# Reshaping a nanobody interface on an ABM domain-containing protein

The target is an ABM domain-containing protein, or possibly one domain of it: MKNVIVAQISVKKEFNTEFLDFAEIMVTKSNNEDGCITYRLNKDVYNDNEYLFYEEYINKEAIDFHNTSSHFIDFINKISPMLLKEPIINIY

The starting binder is a nanobody: EVQLVESGGGLVQPGRSLTLSCAASGFISSDDVMGWYRQAPGKQRELVAAIVGRVTRYADSVKGRFTISRDNAKNSIYLQMNSLRPEDTALYYCAALLRRLLLIYWGQGTQVTVSS

Co-folded model of the target and the binder:
Amino acid sequence: MKNVIVAQISVKKEFNTEFLDFAEIMVTKSNNEDGCITYRLNKDVYNDNEYLFYEEYINKEAIDFHNTSSHFIDFINKISPMLLKEPIINIY
Amino acid sequence: EVQLVESGGGLVQPGRSLTLSCAASGFISSDDVMGWYRQAPGKQRELVAAIVGRVTRYADSVKGRFTISRDNAKNSIYLQMNSLRPEDTALYYCAALLRRLLLIYWGQGTQVTVSS
Repeated sequence: MKNVIVAQISVKKEFNTEFLDFAEIMVTKSNNEDGCITYRLNKDVYNDNEYLFYEEYINKEAIDFHNTSSHFIDFINKISPMLLKEPIINIY
Repeated sequence: EVQLVESGGGLVQPGRSLTLSCAASGFISSDDVMGWYRQAPGKQRELVAAIVGRVTRYADSVKGRFTISRDNAKNSIYLQMNSLRPEDTALYYCAALLRRLLLIYWGQGTQVTVSS
């Protein structure tokens, strides 16, 4: 059963700092979800505007809980204009 | 491209009920989130209710009074609003969150006014 999400996100360089401020909140609140096993943000060591979210959940319902959360929806609203290109999101 | 059309708003007295409807056109997966937000004059838009699968979420101010439901076959969601209060007066927006695109689509809103 697929419970892992890998999201690759490219950020416009002028928004790097602002993006990371919002992402810190997102990581903190997501890790406080009962069904979230791991929620991590990694930065590409060679491209400082390229990011990867690694998200692992106990089941599909936990993913649905995350996707309906205010911190997730707020994050999407805030970062939408900061994206350089369409995200690449895979579910494993 | 997704379009969302709300209906069912109106003027009602405190304590009465309304049902809001939102029909989506375009592709929305049953795994995508749909929900209701509201915005009162001079205030920020706030979540009212959201639904995907068996998961529902409500703002604390509406729990026990409002119920969200979803009909995937009709690509629609509904908001049953009971025991309406003047504080519920707002423009109510339908929203769809497409997880794989990190995109939120918004409707134009339907006005709910609760007044004597």

The site combines a helical stretch of the target, from K60 to N77, with nearby strand and loop residues including E86, P87, I89 and I91. The nanobody's CDR2 meets the largely polar surface around target D64 and T68, while CDR3 covers the greasier surface around target F72, I73 and I76. Numbering runs sequentially along each chain and follows no antibody scheme. All structures and effects on binding are computed, not measured.

## Step 1: G53H

Binder G53, in CDR2, only grazes target D64. A histidine here is predicted to stabilize the complex, and this design becomes the current lead. H53 lies against D64 and hydrogen bonds to it, although the salt bridge from binder D31 to target K60 disappears. The gain probably comes from giving the aspartate a partner where glycine offers no side chain.

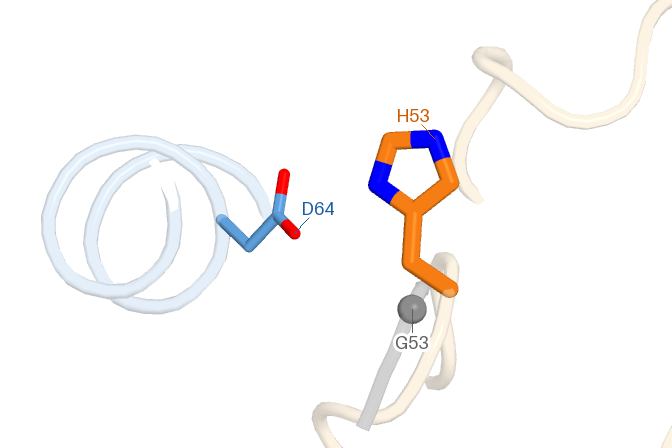
G53H beside target D64, with the old residue in gray, the new side chain in orange and the target in blue. Dashes in these pictures mark polar contacts in a single prediction; the discussion ignores those that don't recur across predictions.

## Step 2: V55Y and L97V

Binder V55 rests on target D64 and F65, and binder L97 on target F72, I73 and I76. Changing both leaves predicted stability about the same, so the current lead stays. Y55 extends to target E61 and T68, while V97 keeps only I73. A gain may offset a loss, or neither may matter much.

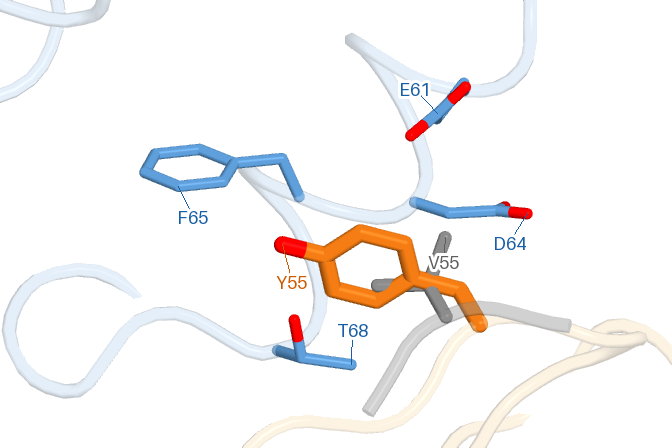
V55Y with target E61, D64, F65 and T68.

## Step 3: V52A and H53G

In CDR2, V52 sits against target D64 and T68, next to the hydrogen-bonding H53. Trimming both is predicted to destabilize the complex, and the pair is dropped. A52 no longer reaches T68, and G53 gives up the bond to D64. Undoing the first step could explain the loss, so alanine's own cost is unclear.

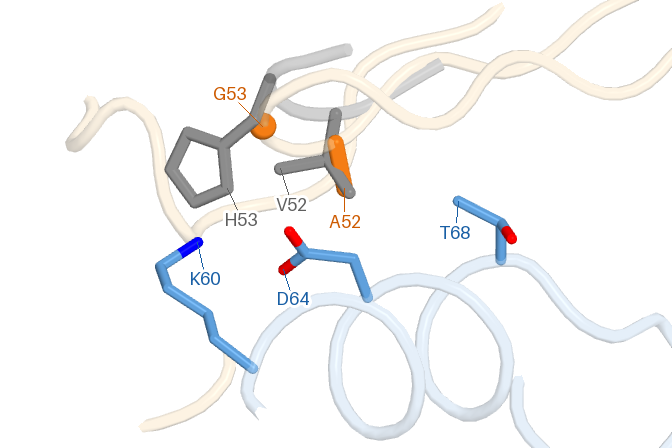
V52A and H53G with target K60, D64 and T68.

## Step 4: R54S and I104L

Binder R54 only brushes target E61, whereas I104 in CDR3 contacts target I73, I76 and N77. The prediction hardly moves, and the current lead is retained. S54 has no lasting target contact, and L104 keeps I73 and N77 but loses I76. Both changes appear to be tolerated.

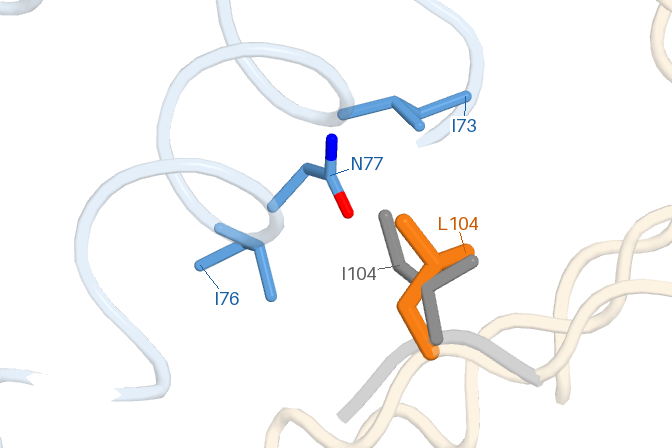
I104L with target I73, I76 and N77.

## Step 5: V52Y

Binder V52, lying on target D64 and T68, now changes alone. Tyrosine is predicted to destabilize the complex severely and is discarded. Y52 retains only D64, and its neighbours suffer too: binder H53 loses its hold on D64, and binder R57 its hydrogen bond to the backbone of target F65. The ring is probably too bulky to let CDR2 seat properly.

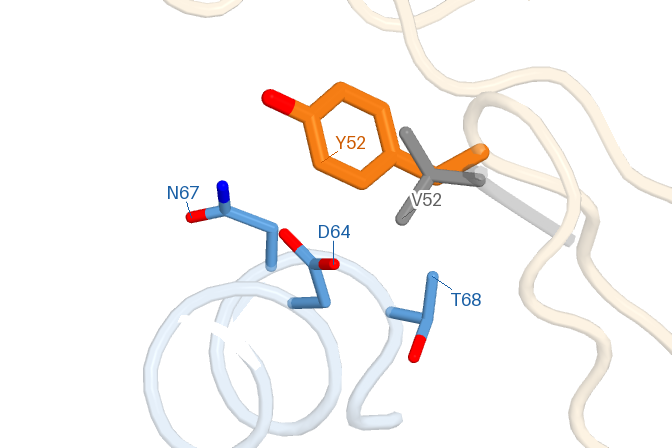
V52Y with target D64, N67 and T68.

## Step 6: R57Q and I104L

Binder R57 bonds to the backbone of target F65 and touches T68 and S69, while binder I104 meets target I73, I76 and N77. Together the changes are predicted to stabilize the complex, and both enter the current lead.

Q57 keeps arginine's contacts, settles against F65 and adds a hydrogen bond to T68. L104 again loses I76, and the binder's framework Y37 gains a hydrogen bond to target D74. Since I104L brings no evident benefit in step 4, the shorter, neutral glutamine is the likelier contributor, though it is not tested alone.

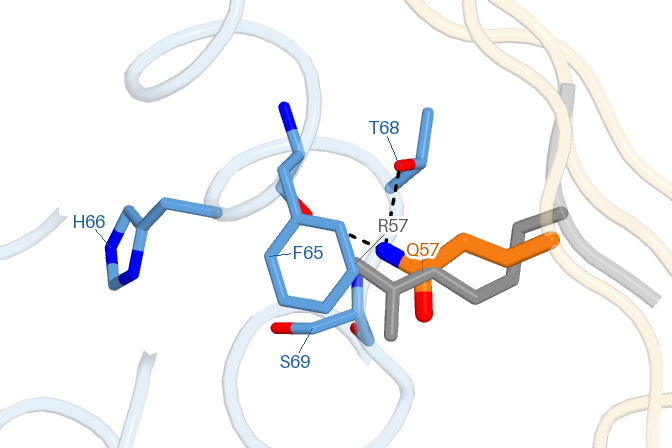
R57Q with target F65, H66, T68 and S69.

## Step 7: H53Y and R100M

Binder H53 bonds to target D64, and R100 in CDR3 skims target I89 and I91. The pair has little predicted effect and is not kept. Y53 nearly loses touch with D64, while M100 lies against both isoleucines. The added packing may compensate for the missing hydrogen bond, or tyrosine may be an adequate substitute without it.

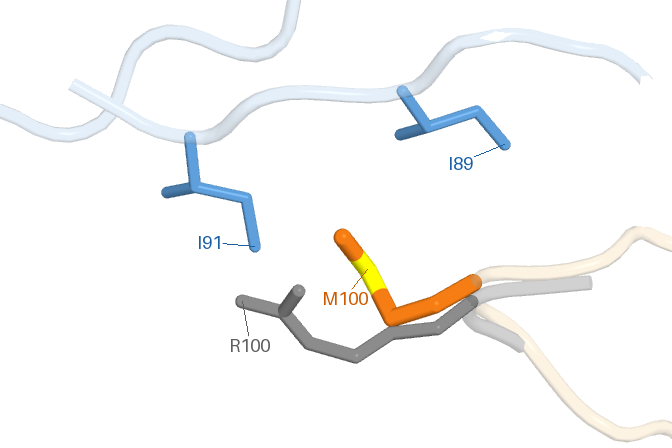
R100M with target I89 and I91.

## Step 8: I51T

Binder I51 makes only glancing contact with target T68. With threonine, the complex is predicted to be about as stable, and the current lead stands. T51 is just as peripheral, which fits the result. A new hydrogen bond from binder Q57 to target S69 brings no evident gain.

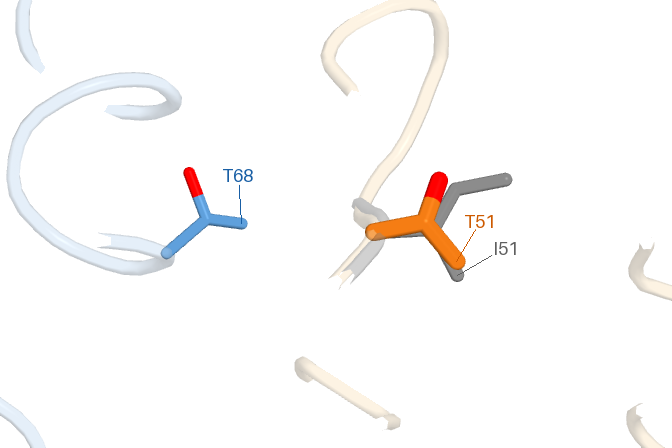
I51T with target T68.

## Step 9: R99L and R100M

Binder R99 forms a salt bridge with target E55, hydrogen bonds to N67 and lies against N67 and F72. Binder R100 scarcely reaches target I89 and I91. Replacing both arginines is predicted to stabilize the complex, and both changes are carried forward.

L99 preserves the packing against N67 and F72 without the polar bonds, and M100 rests on I89. Nonpolar side chains plausibly suit this surface because arginine pays heavily for shedding water, which a salt bridge need not repay. The gain cannot be assigned to either change alone.

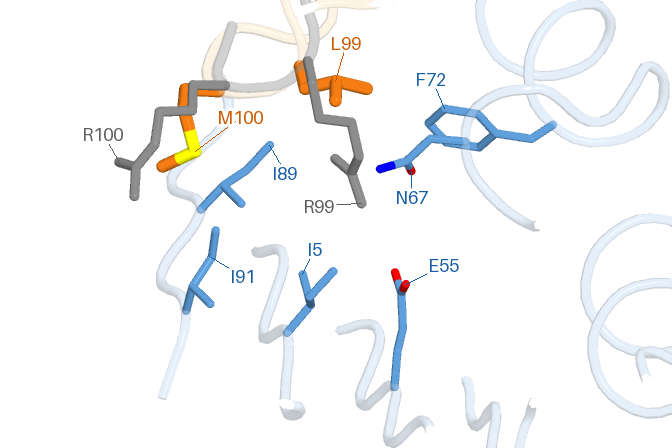
R99L and R100M with target I5, E55, N67, F72, I89 and I91.

## Step 10: Q57K and L99N

Binder Q57 hydrogen bonds to target T68 and the F65 backbone, and binder L99 covers target N67 and F72. This combination is predicted to destabilize the complex strongly, so it is set aside. K57 touches T68 without those bonds, and N99 makes only faint contact. CDR2 and CDR3 both seem to loosen, and their shares of the loss cannot be separated.

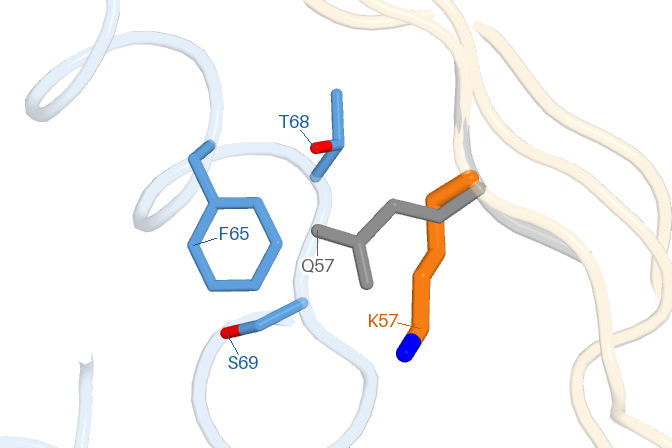
Q57K with target F65, T68 and S69.

## Step 11: Q57N and L103I

Binder Q57 spans target F65, T68 and S69, whereas binder L103 has no persistent target contact. Predicted stability is essentially unchanged, and neither change is adopted. I103 is likewise out of contact, and N57 keeps only its packing against T68. The contacts do not explain why losing the hydrogen bonds costs so little.

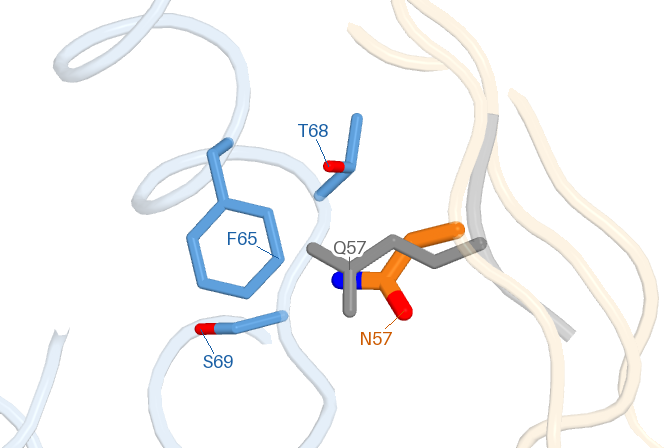
Q57N with target F65, T68 and S69.

## Step 12: V52L and Q57N

Binder V52 touches target D64 and T68, and binder Q57 bonds to target F65 and T68. The pair is predicted neither to stabilize nor to destabilize the complex appreciably, leaving the current lead in place. L52 contacts only D64, while N57 here keeps glutamine's hydrogen bonds. Leucine loses T68 just as tyrosine does, which suggests that tyrosine's penalty comes from disturbing its neighbours.

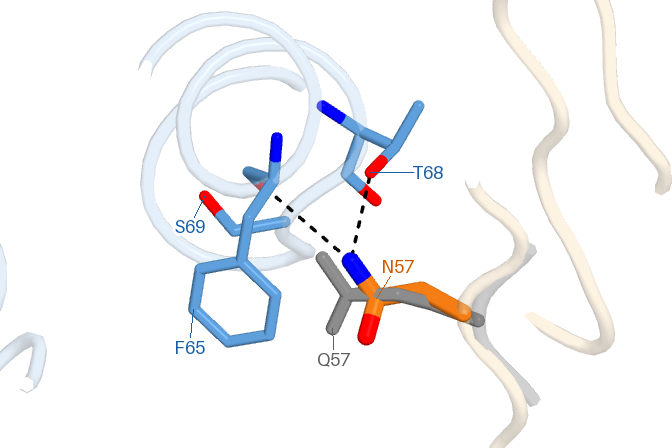
Q57N beside target F65, T68 and S69.

## Step 13: H53R and L104Y

Binder H53 engages target D64, and binder L104 leans on target N77. A large destabilization is predicted, and the changes are rejected. R53 makes a salt bridge with D64 but also presses close to the positive charge of target K60. Y104 reaches target I76 as well as N77, yet binder Y37 loses its bond to target D74. Charge repulsion, the bulkier ring or both could be responsible.

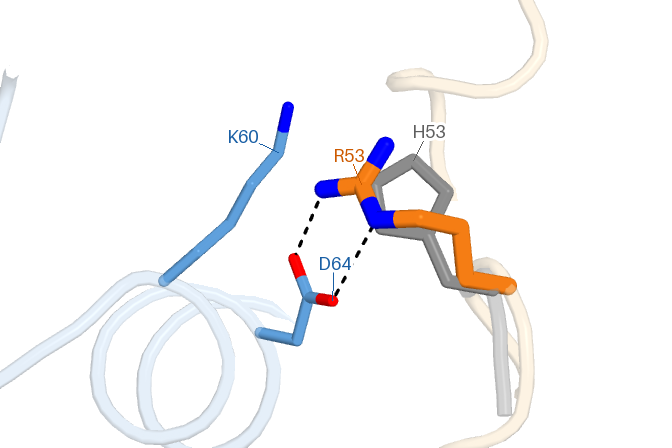
H53R with target K60 and D64.

## Step 14: Q57N

Binder Q57, bonded to target F65 and T68, is shortened on its own. The predicted effect is negligible, and glutamine stays. N57 merely rests on T68, while binder L104 regains target I73. Those hydrogen bonds therefore look dispensable, and a modestly sized neutral side chain may be what matters at position 57.

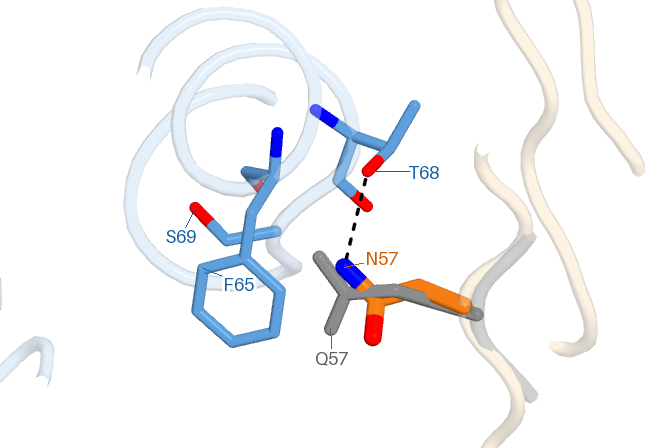
Q57N and target residues F65, T68 and S69.

## Step 15: A50S and L97F

Binder A50 sits against target T68, and binder L97 against target F72 and I76. These changes are predicted to destabilize the complex and are left behind. S50 adds a hydrogen bond to the T68 backbone and F97 keeps leucine's partners, so the contacts offer no clear explanation. Burying a hydroxyl or accommodating a rigid ring might carry a cost.

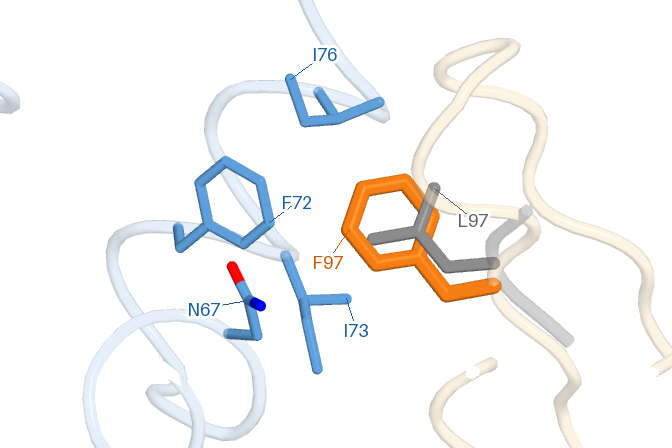
L97F with target N67, F72, I73 and I76.

## Step 16: Q57N and M100G

Binder Q57 contacts target F65, T68 and S69, and binder M100 lies on target I89. The complex is predicted to be about as stable as before, so the current lead remains. N57 touches F65 and T68 without hydrogen bonds, and G100 hardly reaches I89. Methionine seems to contribute little, which points toward R99L as the more important change in step 9.

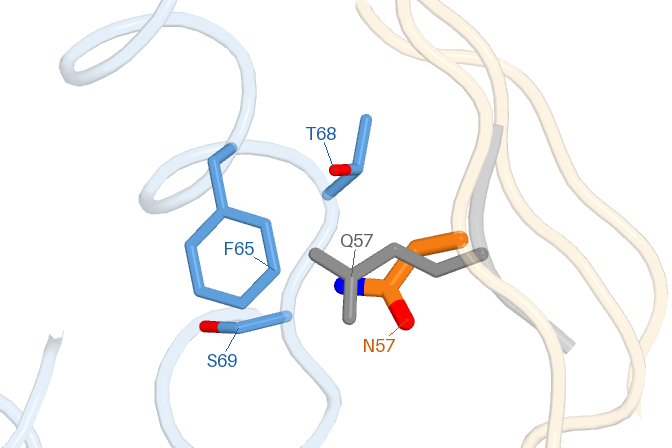
Q57N alongside target F65, T68 and S69.

## The design with G53H, R57Q, R99L, R100M and I104L

The best design of the run is: EVQLVESGGGLVQPGRSLTLSCAASGFISSDDVMGWYRQAPGKQRELVAAIVHRVTQYADSVKGRFTISRDNAKNSIYLQMNSLRPEDTALYYCAALLLMLLLLYWGQGTQVTVSS

Together, its changes are predicted to stabilize the complex greatly relative to the start, and the interface is modelled with confidence.

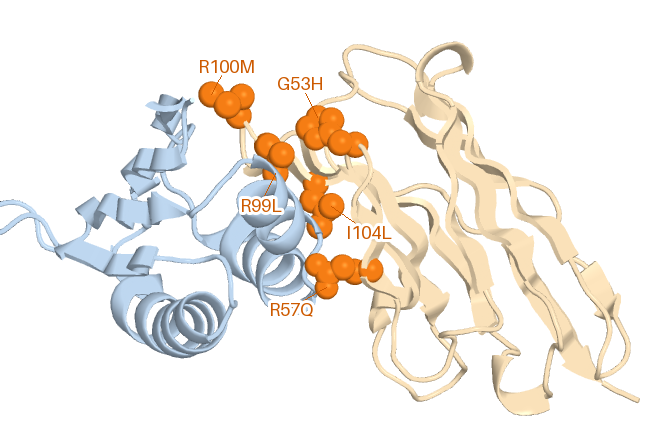
The whole final complex, with the target in pale blue, the binder in pale orange and the side chains that differ from the start as orange spheres.

## What this target wants from a binder

Against target D64, F65 and T68, the predictions favor a closely seated CDR2 with polar side chains at binder positions 53 and 57. Histidine at 53 is the only change shown to help by itself, though tyrosine is tolerated alongside R100M. At 57, glutamine and asparagine do about equally well. Position 52 suits a medium aliphatic residue, valine or leucine.

Across target F72, I76 and I89, the predictions favor a nonpolar CDR3, with leucines at binder 97 and 99. Binder L102 and framework Y37 also hold this side of the interface, though neither is varied. Binder position 104 accepts leucine or isoleucine, and 51, 54, 100 and 103 appear permissive for the changes tried.

The clearest thing to avoid in the binder is a large ring such as tyrosine at 52. The predictions also disfavor V52A with H53G, Q57K with L99N, H53R with L104Y, and A50S with L97F. Those pairs suggest caution with positive charge at 53 and 57, polar side chains at 99, and aromatic bulk at 97 and 104.